A lysine near the end of the target's chain gives this site its most distinctive feature: an exposed positive charge in a loop, followed at once by a proline and a phenylalanine. A binder has to satisfy that charge and also cover the greasy surface around it. The target is a response regulator transcription factor from a Chloroflexota bacterium, a member of a family typically switched by phosphorylation of a conserved aspartate. The binder is a nanobody, a single antibody domain that reaches its target mainly through three loops, CDR1, CDR2 and CDR3.

The structures are computed rather than measured, and so is every verdict on binding, which rests on how a structure prediction model judges the interface. Residues are numbered sequentially along each chain shown.

Target sequence: MGRVKDHHAAVRSRAGPVRVLIVEDVADLRDFYAILLREEGYECACATDGSDALRWLSWDPDVILLDLMMPVMDGYEFYARFRDLPGEHPPVIVVSAVAPRRTELPGVHATLPKPFEFTQLLHRVAAATHAAAAS
Starting nanobody sequence: QVQLVESGGGLVQPGGSLRLSCAASGIIGRVLITGWYRQAPGKQRELVARSTSDGSTKYADSVKGRFTISRDNDKSTVYLQMNSLKPEDTAVYYCNIEWLRRGSNILESSWGQGTQVTVSS

Computed backbone of the complex, before any changes:
């Protein structure tokens, strides 16, 4: 039941399951990601759009899985607002049907273009959390 | 072998209408998302409309109330009805289908070749 202070963004190294925030507006795809990641021992929360994802940041995710192509608040707008927030920024893995311009996503950890095998997704998530823990 | 064939583009005056069609074949798996994207010269490809397997639809703010995505009953053809067209709707329009390949953990994304829509007086 512990809560990390909002303005104290520590380096991610706490014990317990790695927390993945899935930002995806398509319910079947959110569920598919969550099932896959939970089978690998991750704890998952799901956000249905960029605004919902901003609210979930207080859950202190260790990794964010972000879909860019959402029609309400798209992933680019979410990322811009996310980067402007004070404190530590968890690594973001971008998933997109359309290749993103790198200048629109400064500092993103990785991109995973569709199509992909879910083992590629798992590898990216593990790498993001492993690199953060090692530093 | 998956093929998506778009048709129905063309030149139209402002305020006019067009209906785009996308005929899909060769999908062996579960379709999750069907959608229309567009790309204007010098711009990134952007989502216009999409429909999900549960029947939900979503539209870009710039086209809400003017465009309607739909499918026929056998789900082999996806449509985009475009009304009240504006010069800013000028773009190449692409059909996209995201689907889970049967017997694998692959999330597929298949695209058509695109059809040009030009809105000009």

The lysine is Lys114 of the target. In the starting model, the binder's Glu98 forms a salt bridge with it, while the binder's Leu107 lies against the target's Leu29, Lys114 and Phe116. On another side of the site, the binder's Arg50 forms a salt bridge with the target's Asp25 and Asp67. Each step below makes one or more changes to the parent, meaning the best design so far.

Q: The first step makes three changes to the starting design: lysine 58 to asparagine in CDR2, and leucine 100 to phenylalanine and serine 109 to isoleucine in CDR3. What happens to the prediction?

A: Predicted affinity rises, and the triple mutant becomes the parent. Asn58 still touches the target's Pro71, as the lysine did, and Phe100 still covers the target's Phe32, now with an aromatic ring. Ile109 keeps the serine's contacts with the target's Lys114 and Pro115 and adds Ala97, though the binder's Trp111 lets go of Ala97. Greater hydrophobic cover may help, but the three changes come together, so none can claim the gain.

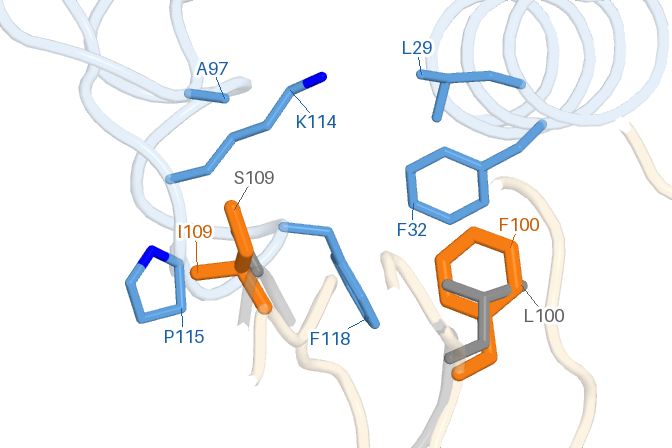
Serine 109 to isoleucine and leucine 100 to phenylalanine, with the old side chains in gray, the new ones in orange, and the target's Leu29, Phe32, Ala97, Lys114, Pro115 and Phe118 in blue. Each close-up shows one of several predicted models, with close polar atoms joined by dashes; the description keeps to bonds found in a majority of the models.

Q: Next, tyrosine 59 becomes aspartic acid in CDR2, and isoleucine 109 returns to serine in CDR3. Does the parent gain or lose?

A: It gains: the pair is predicted to be advantageous, and this design is the new parent. Residue 59 has no steady contact with the target before or after, so the contacts don't explain any part it plays. Ser109 gives up the isoleucine's contact with the target's Ala97 but keeps Lys114 and Pro115, and the binder's Trp111 settles back against Ala97. Perhaps the small serine leaves room for that large ring, but the two changes are not separated.

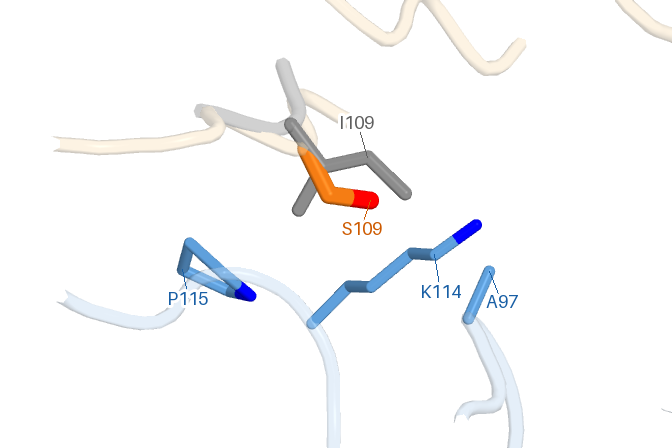
Isoleucine 109 to serine, with the target's Ala97, Lys114 and Pro115.

Q: Three CDR3 positions now change at once: glutamic acid 98 to tyrosine, asparagine 105 to leucine and leucine 107 to alanine. How does the interface respond?

A: Predicted affinity falls a long way, and the parent stays. In the parent, Glu98 pairs with the target's Lys114, Asn105 makes a backbone hydrogen bond to Phe118 and touches its side, and Leu107 covers Leu29, Lys114 and Phe116. With the changes, the model can no longer place the binder with confidence, so the new contacts can't be read. Tyrosine lacks the negative charge that answers Lys114, which may contribute, but the step doesn't show which change matters most.

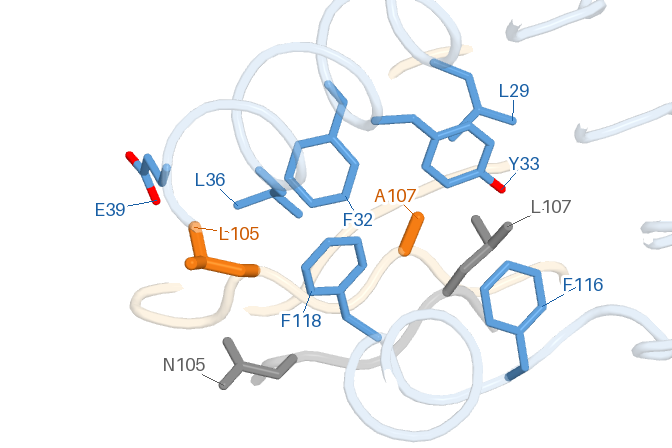
Leucine 107 to alanine and asparagine 105 to leucine, with the target's Leu29, Phe32, Tyr33, Leu36, Glu39, Phe116 and Phe118.

Q: What if threonine 52 in CDR2 becomes asparagine while glutamic acid 108 in CDR3 becomes serine?

A: The pair is predicted to be strongly damaging, so the parent is kept. Yet the contacts look almost intact. Asn52 still rests against the target's Val26, and residue 108 grazes Pro115 both before and after. The binder's Arg50 even picks up salt bridges with the target's Glu24 and Asp67. One possible reason is that asparagine, more polar than threonine, suits the greasy Val26 less well. The contacts alone don't account for so large a drop, and the step can't divide the blame.

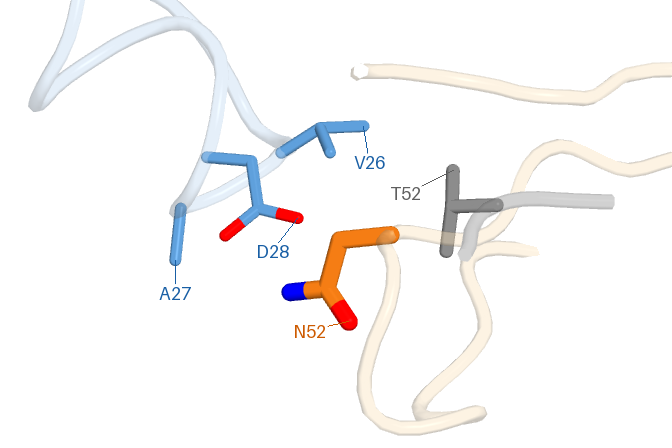
Threonine 52 to asparagine, with the target's Val26, Ala27 and Asp28.

Q: Consider asparagine 58 to leucine in CDR2 together with serine 109 to aspartic acid in CDR3. Where does predicted affinity go?

A: Sharply down, and the parent is unchanged. Leu58 reaches more of the target than asparagine did, touching Met69 and Met70 as well as Pro71. Asp109 holds the serine's contacts with Lys114 and Pro115, but no salt bridge to that lysine appears, despite the opposite charges. Elsewhere, the binder's Phe100 and Asn105 lose their contact with the target's Phe118, and Trp111 loses Ala97. Those losses fit a weaker interface, but this step alone can't say which change causes them.

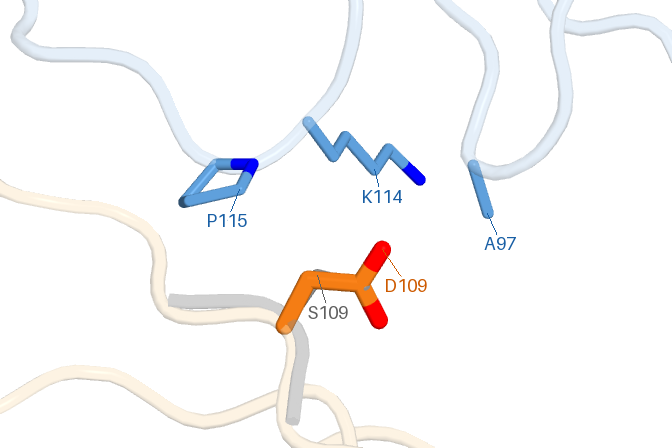
Serine 109 to aspartic acid, with the target's Ala97, Lys114 and Pro115.

Q: Now asparagine 58 becomes threonine and leucine 107 becomes valine, a slightly shorter hydrophobic residue. Is that a small matter?

A: Not to the model: predicted affinity drops heavily, and the parent stands. Thr58 keeps the contact with the target's Pro71. Val107 keeps Leu29, Lys114 and Phe116, keeps its backbone hydrogen bond to Phe116, and even adds Phe32. The visible losses lie elsewhere, where the binder's Arg45 leaves Val98 and Phe100 leaves Phe118. Valine's smaller side chain may fill the space less well, but the direct contacts don't show it, and the two changes remain tied together.

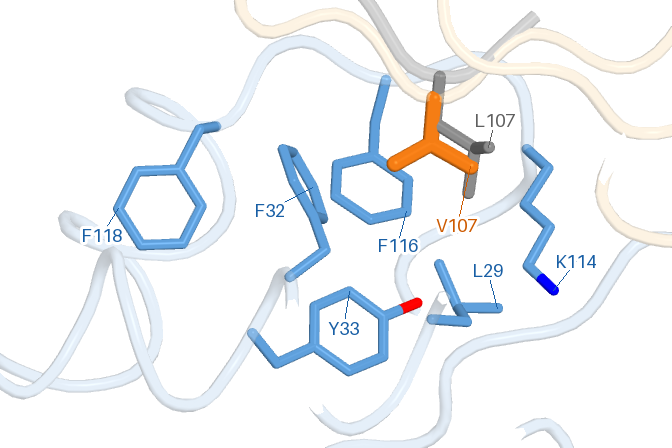
Leucine 107 to valine, with the target's Leu29, Phe32, Tyr33, Lys114, Phe116 and Phe118.

Q: Suppose asparagine 58 goes back to the original lysine while asparagine 105 becomes serine. Does the restored positive charge pay off?

A: Predicted affinity falls, though less severely than in the steps just before, and the parent is retained. Lys58 gains a salt bridge with the target's Asp25 and still touches Pro71. Ser105 keeps both the backbone hydrogen bond to Phe118 and the contact with its side. On paper nothing is lost and a charge pair is gained, so the contacts don't explain the fall. The lesson is modest: an added salt bridge doesn't guarantee a better prediction.

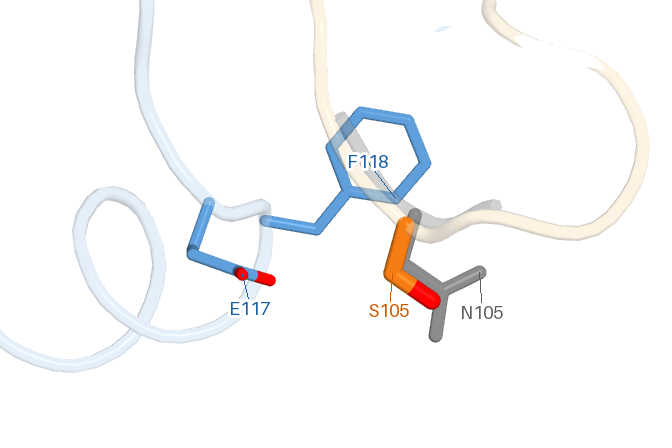
Asparagine 105 to serine, with the target's Glu117 and Phe118.

Q: Three hydrophobic residues are exchanged for other hydrophobic ones: isoleucine 33 to leucine in CDR1, and isoleucine 106 to phenylalanine and leucine 107 to tyrosine in CDR3. Does keeping the general character suffice?

A: The trio is predicted to be badly damaging, and the parent holds. Every listed contact survives: residue 33 on the target's Val26, residue 106 on Glu117, and residue 107 on Leu29, Lys114 and Phe116, with its backbone hydrogen bond to Phe116. Two of the new side chains are bulky aromatics, and their size may strain a closely fitted loop. That is only an inference, since the contacts show no loss and the changes are not tested apart.

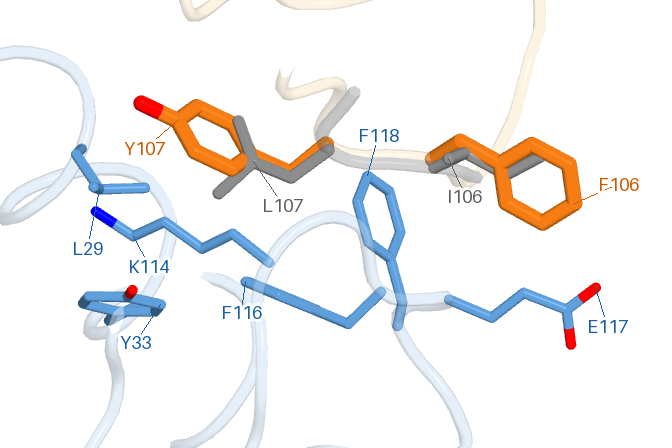
Leucine 107 to tyrosine and isoleucine 106 to phenylalanine, with the target's Leu29, Tyr33, Lys114, Phe116, Glu117 and Phe118.

Q: In CDR3, asparagine 105 becomes lysine and leucine 107 becomes isoleucine, its own isomer. What does the model make of the pair?

A: It predicts a large loss of affinity, so the parent carries on. Lys105 keeps the backbone hydrogen bond to the target's Phe118 but trades the contact with that ring for one with Leu36. Ile107 keeps Leu29, Phe116 and its backbone hydrogen bond, and touches Tyr33, but no longer reaches Lys114. The binder's Phe100 also leaves Phe118. A charged lysine is a poor partner for the hydrophobic Leu36, which may be part of the trouble, though the isoleucine could equally matter.

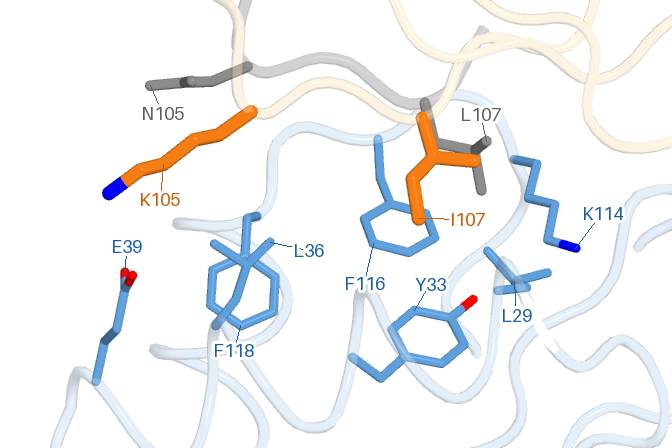
Leucine 107 to isoleucine and asparagine 105 to lysine, with the target's Leu29, Tyr33, Leu36, Glu39, Lys114, Phe116 and Phe118.

Q: A single change comes next: arginine 50 to alanine in CDR2. How much rests on this one side chain?

A: A great deal, by this prediction: affinity falls far, and the parent remains. Arg50 forms a salt bridge with the target's Asp25, and its side chain hydrogen-bonds to the backbone of Met69. Alanine has neither the charge nor the reach, and makes no steady contact at all. The binder's Ser53 also loses its hydrogen bond to the target's Asp28. Because the change stands alone, the drop can be laid to it, most likely through the lost charge pairing and hydrogen bond.

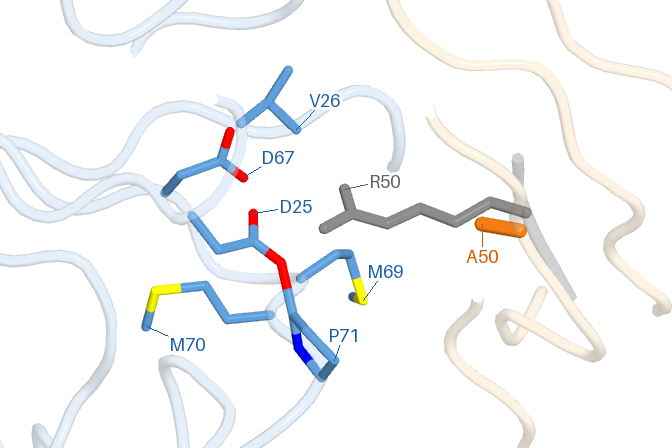
Arginine 50 to alanine, with the target's Asp25, Val26, Asp67, Met69, Met70 and Pro71.

Q: Phenylalanine 100 becomes valine and leucine 107 becomes methionine, both still hydrophobic. Can the parent absorb this?

A: Apparently not; predicted affinity falls steeply and the parent is kept. Phe100 touches the target's Phe32 and Phe118, whereas Val100 reaches only Phe32, as might be expected of a smaller, non-aromatic side chain. Met107 reproduces all of leucine's contacts, including the backbone hydrogen bond to Phe116. Further off, the binder's Arg45 loses Val98 and Leu47 loses Met69. The shrunken residue 100 is a plausible cause, but methionine is not cleared.

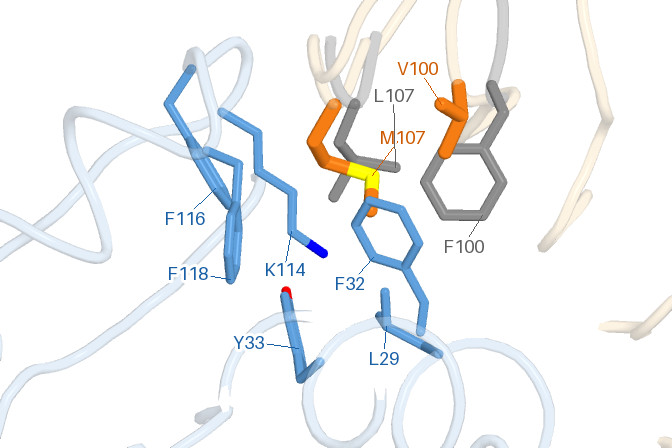
Leucine 107 to methionine and phenylalanine 100 to valine, with the target's Leu29, Phe32, Tyr33, Lys114, Phe116 and Phe118.

Q: What follows from serine 53 to lysine in CDR2, combined with asparagine 105 to isoleucine and leucine 107 to tryptophan in CDR3?

A: Predicted affinity collapses, and the parent stays in place. In the parent, Ser53 hydrogen-bonds to the target's Asp28, Asn105 holds Phe118, and Leu107 covers Leu29, Lys114 and Phe116. The model loses confidence in where the altered binder sits, so no new contact can be trusted. Tryptophan is much larger than leucine and may simply not fit, but three simultaneous changes leave that open.

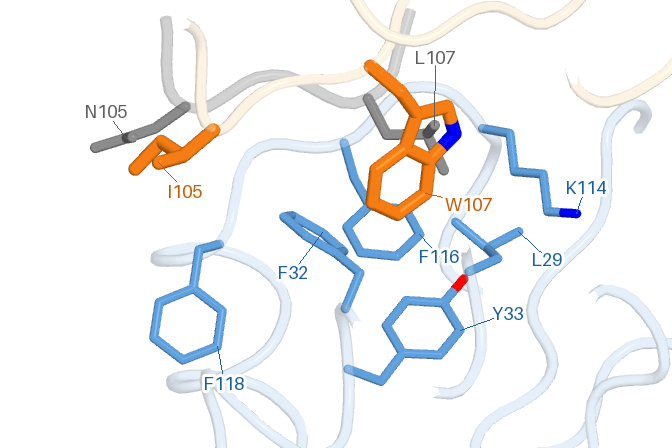
Leucine 107 to tryptophan and asparagine 105 to isoleucine, with the target's Leu29, Phe32, Tyr33, Lys114, Phe116 and Phe118.

Q: Asparagine 105 to isoleucine is now made by itself. Is it harmless without its companions?

A: No: alone, it is predicted to be strongly damaging, and the parent is unchanged. This also shows that it could account for much of the preceding loss. Ile105 still makes the backbone hydrogen bond to the target's Phe118 and still touches its side. The only recorded loss is nearby, where the binder's Phe100 no longer meets Phe118. Isoleucine lacks asparagine's polar group, which may matter, but the contacts explain little of the size of the fall.

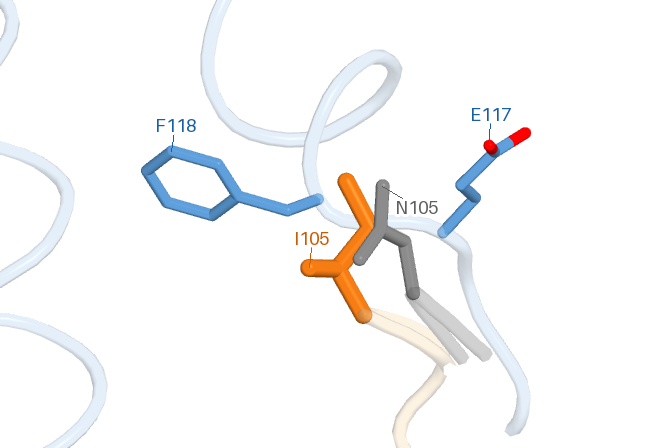
Asparagine 105 to isoleucine, with the target's Glu117 and Phe118.

Q: The neighboring position gets its own test, isoleucine 106 to asparagine. Does a polar residue serve here?

A: The prediction says it serves badly: affinity falls far, and the parent holds. Asn106 still touches the target's Glu117, as isoleucine did. Around it, however, the binder's Asn105 loses both its backbone hydrogen bond to Phe118 and its contact with that residue, and Phe100 loses Phe118 too. Swapping a hydrophobic side chain for a polar one seems to unsettle this stretch of the loop, an inference supported by the neighbors' losses.

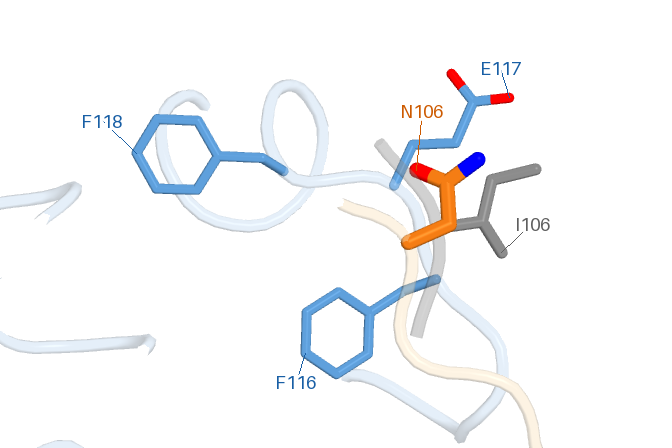
Isoleucine 106 to asparagine, with the target's Phe116, Glu117 and Phe118.

Q: Asparagine 58 to leucine returns, this time with no partner. What does it do alone?

A: Predicted affinity rises, and the leucine design becomes the parent. Asn58 touches only the target's Pro71; Leu58 touches Met70 as well. A hydrophobic side chain suits a methionine and a proline better than a polar one, which probably explains the gain. The result also sheds light on the earlier pairing with aspartic acid 109: since leucine helps alone, the harm there points to the aspartic acid, or to the two in combination.

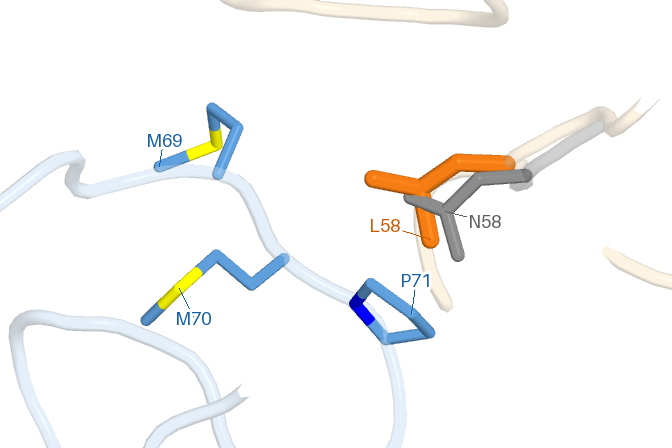
Asparagine 58 to leucine, with the target's Met69, Met70 and Pro71.

Q: Glutamic acid 98 becomes glutamine, nearly the same shape but without the charge. Can the target's lysine tell the difference?

A: The model suggests it can: predicted affinity falls, plainly though not drastically, and the parent is retained. Glu98 touches the target's Lys114 and forms a salt bridge with it. Gln98 replaces that with a hydrogen bond. A neutral partner probably answers a positive charge less strongly than a negative one, and here the change is isolated.

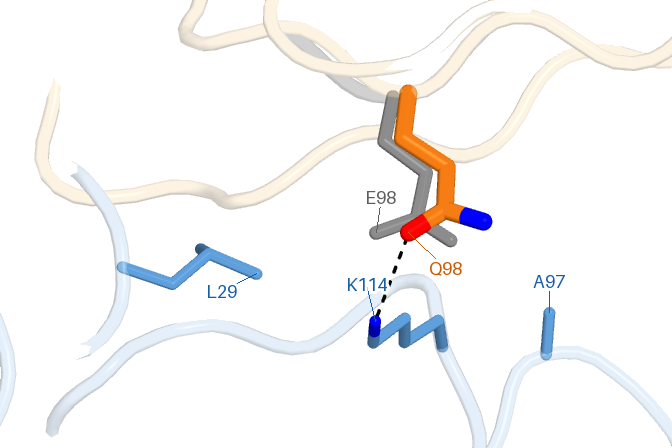
Glutamic acid 98 to glutamine, with the target's Leu29, Ala97 and Lys114.

Q: If hydrophobic bulk helps, would more be better? Leucine 58 and phenylalanine 100 both become tryptophan.

A: Predicted affinity falls far, and the parent stays. Trp58 keeps the target's Pro71 but loses Met70. Trp100 keeps Phe32 but loses Phe118. Each larger side chain ends up with fewer contacts than the one it replaces, so excess size is a likely reason, though the two are not tested separately.

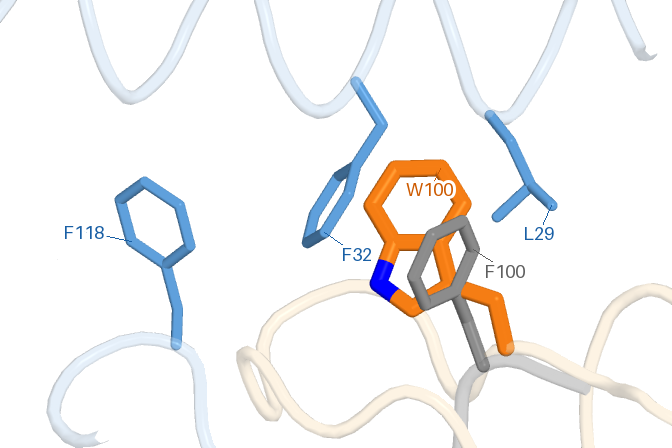
Phenylalanine 100 to tryptophan, with the target's Leu29, Phe32 and Phe118.

Q: Finally, aspartic acid 54 becomes serine in CDR2, while asparagine 105 becomes serine and isoleucine 106 becomes asparagine in CDR3. Does the combination hold together?

A: It is predicted to be severely damaging, and the parent is not replaced. Residue 54 has no steady target contact either way. Ser105 still touches the target's Phe118 but loses the backbone hydrogen bond, while Asn106 keeps Glu117 and gains a side-chain hydrogen bond to the backbone of Phe118. That new bond doesn't rescue the prediction. Asparagine 106 was already damaging alone, so it is a likely contributor, with the shares of the others unknown.

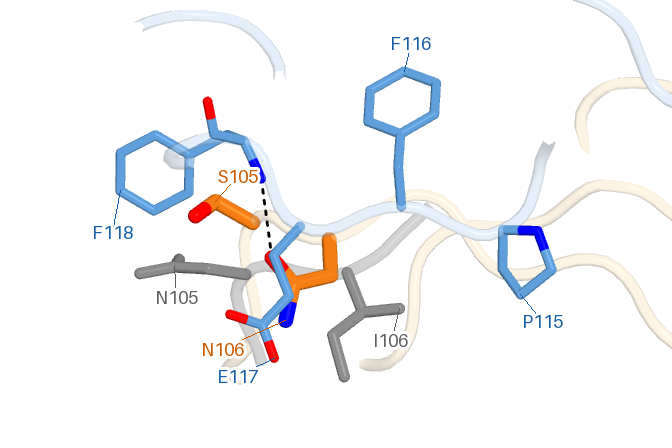
Isoleucine 106 to asparagine and asparagine 105 to serine, with the target's Pro115, Phe116, Glu117 and Phe118.

The best design overall is therefore the one carrying Leu58, Asp59 and Phe100, with serine back at 109. Its predicted affinity is far above the starting design's.

Final nanobody sequence: QVQLVESGGGLVQPGGSLRLSCAASGIIGRVLITGWYRQAPGKQRELVARSTSDGSTLDADSVKGRFTISRDNDKSTVYLQMNSLKPEDTAVYYCNIEWFRRGSNILESSWGQGTQVTVSS

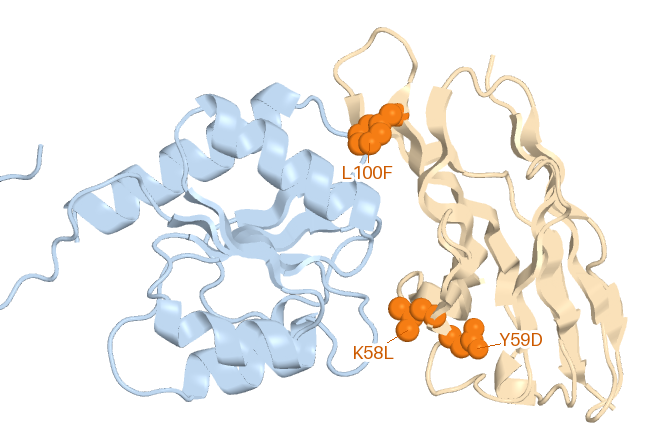
The whole final complex, with the target in pale blue, the binder in pale orange, and the side chains that differ from the start as orange spheres.

What, then, does this target want from a binder? The predictions favor charge in a few exact places. A negative residue at 98 suits the target's Lys114, and glutamine is a weaker substitute. A long, positive arginine at 50 suits Asp25 and the backbone of Met69, and alanine there costs dearly. Arg30 pairs with Asp28 in the final model too, but it is never tested.

Between those charges, the predictions favor hydrophobic side chains of moderate size. Leucine at 58 suits Met70 and Pro71, the clearest single gain. Phenylalanine at 100 covers Phe32 and Phe118; valine and tryptophan both appear in failed combinations, and the phenylalanine itself arrived in company. Isoleucine at 106 should not become asparagine. Leucine at 107 is best left alone: alanine, valine, isoleucine, methionine, tyrosine and tryptophan all appear in steps that fall far, though never by themselves.

Asparagine at 105 is also worth keeping. Isoleucine fails there alone, and leucine, lysine and serine appear only in losing combinations. At 109, serine is the safer choice over aspartic acid, while its comparison with isoleucine stays unresolved. Above all, a preserved contact, or even a new salt bridge or hydrogen bond, is not proof of improvement: several steps here keep their contacts and still lose predicted affinity.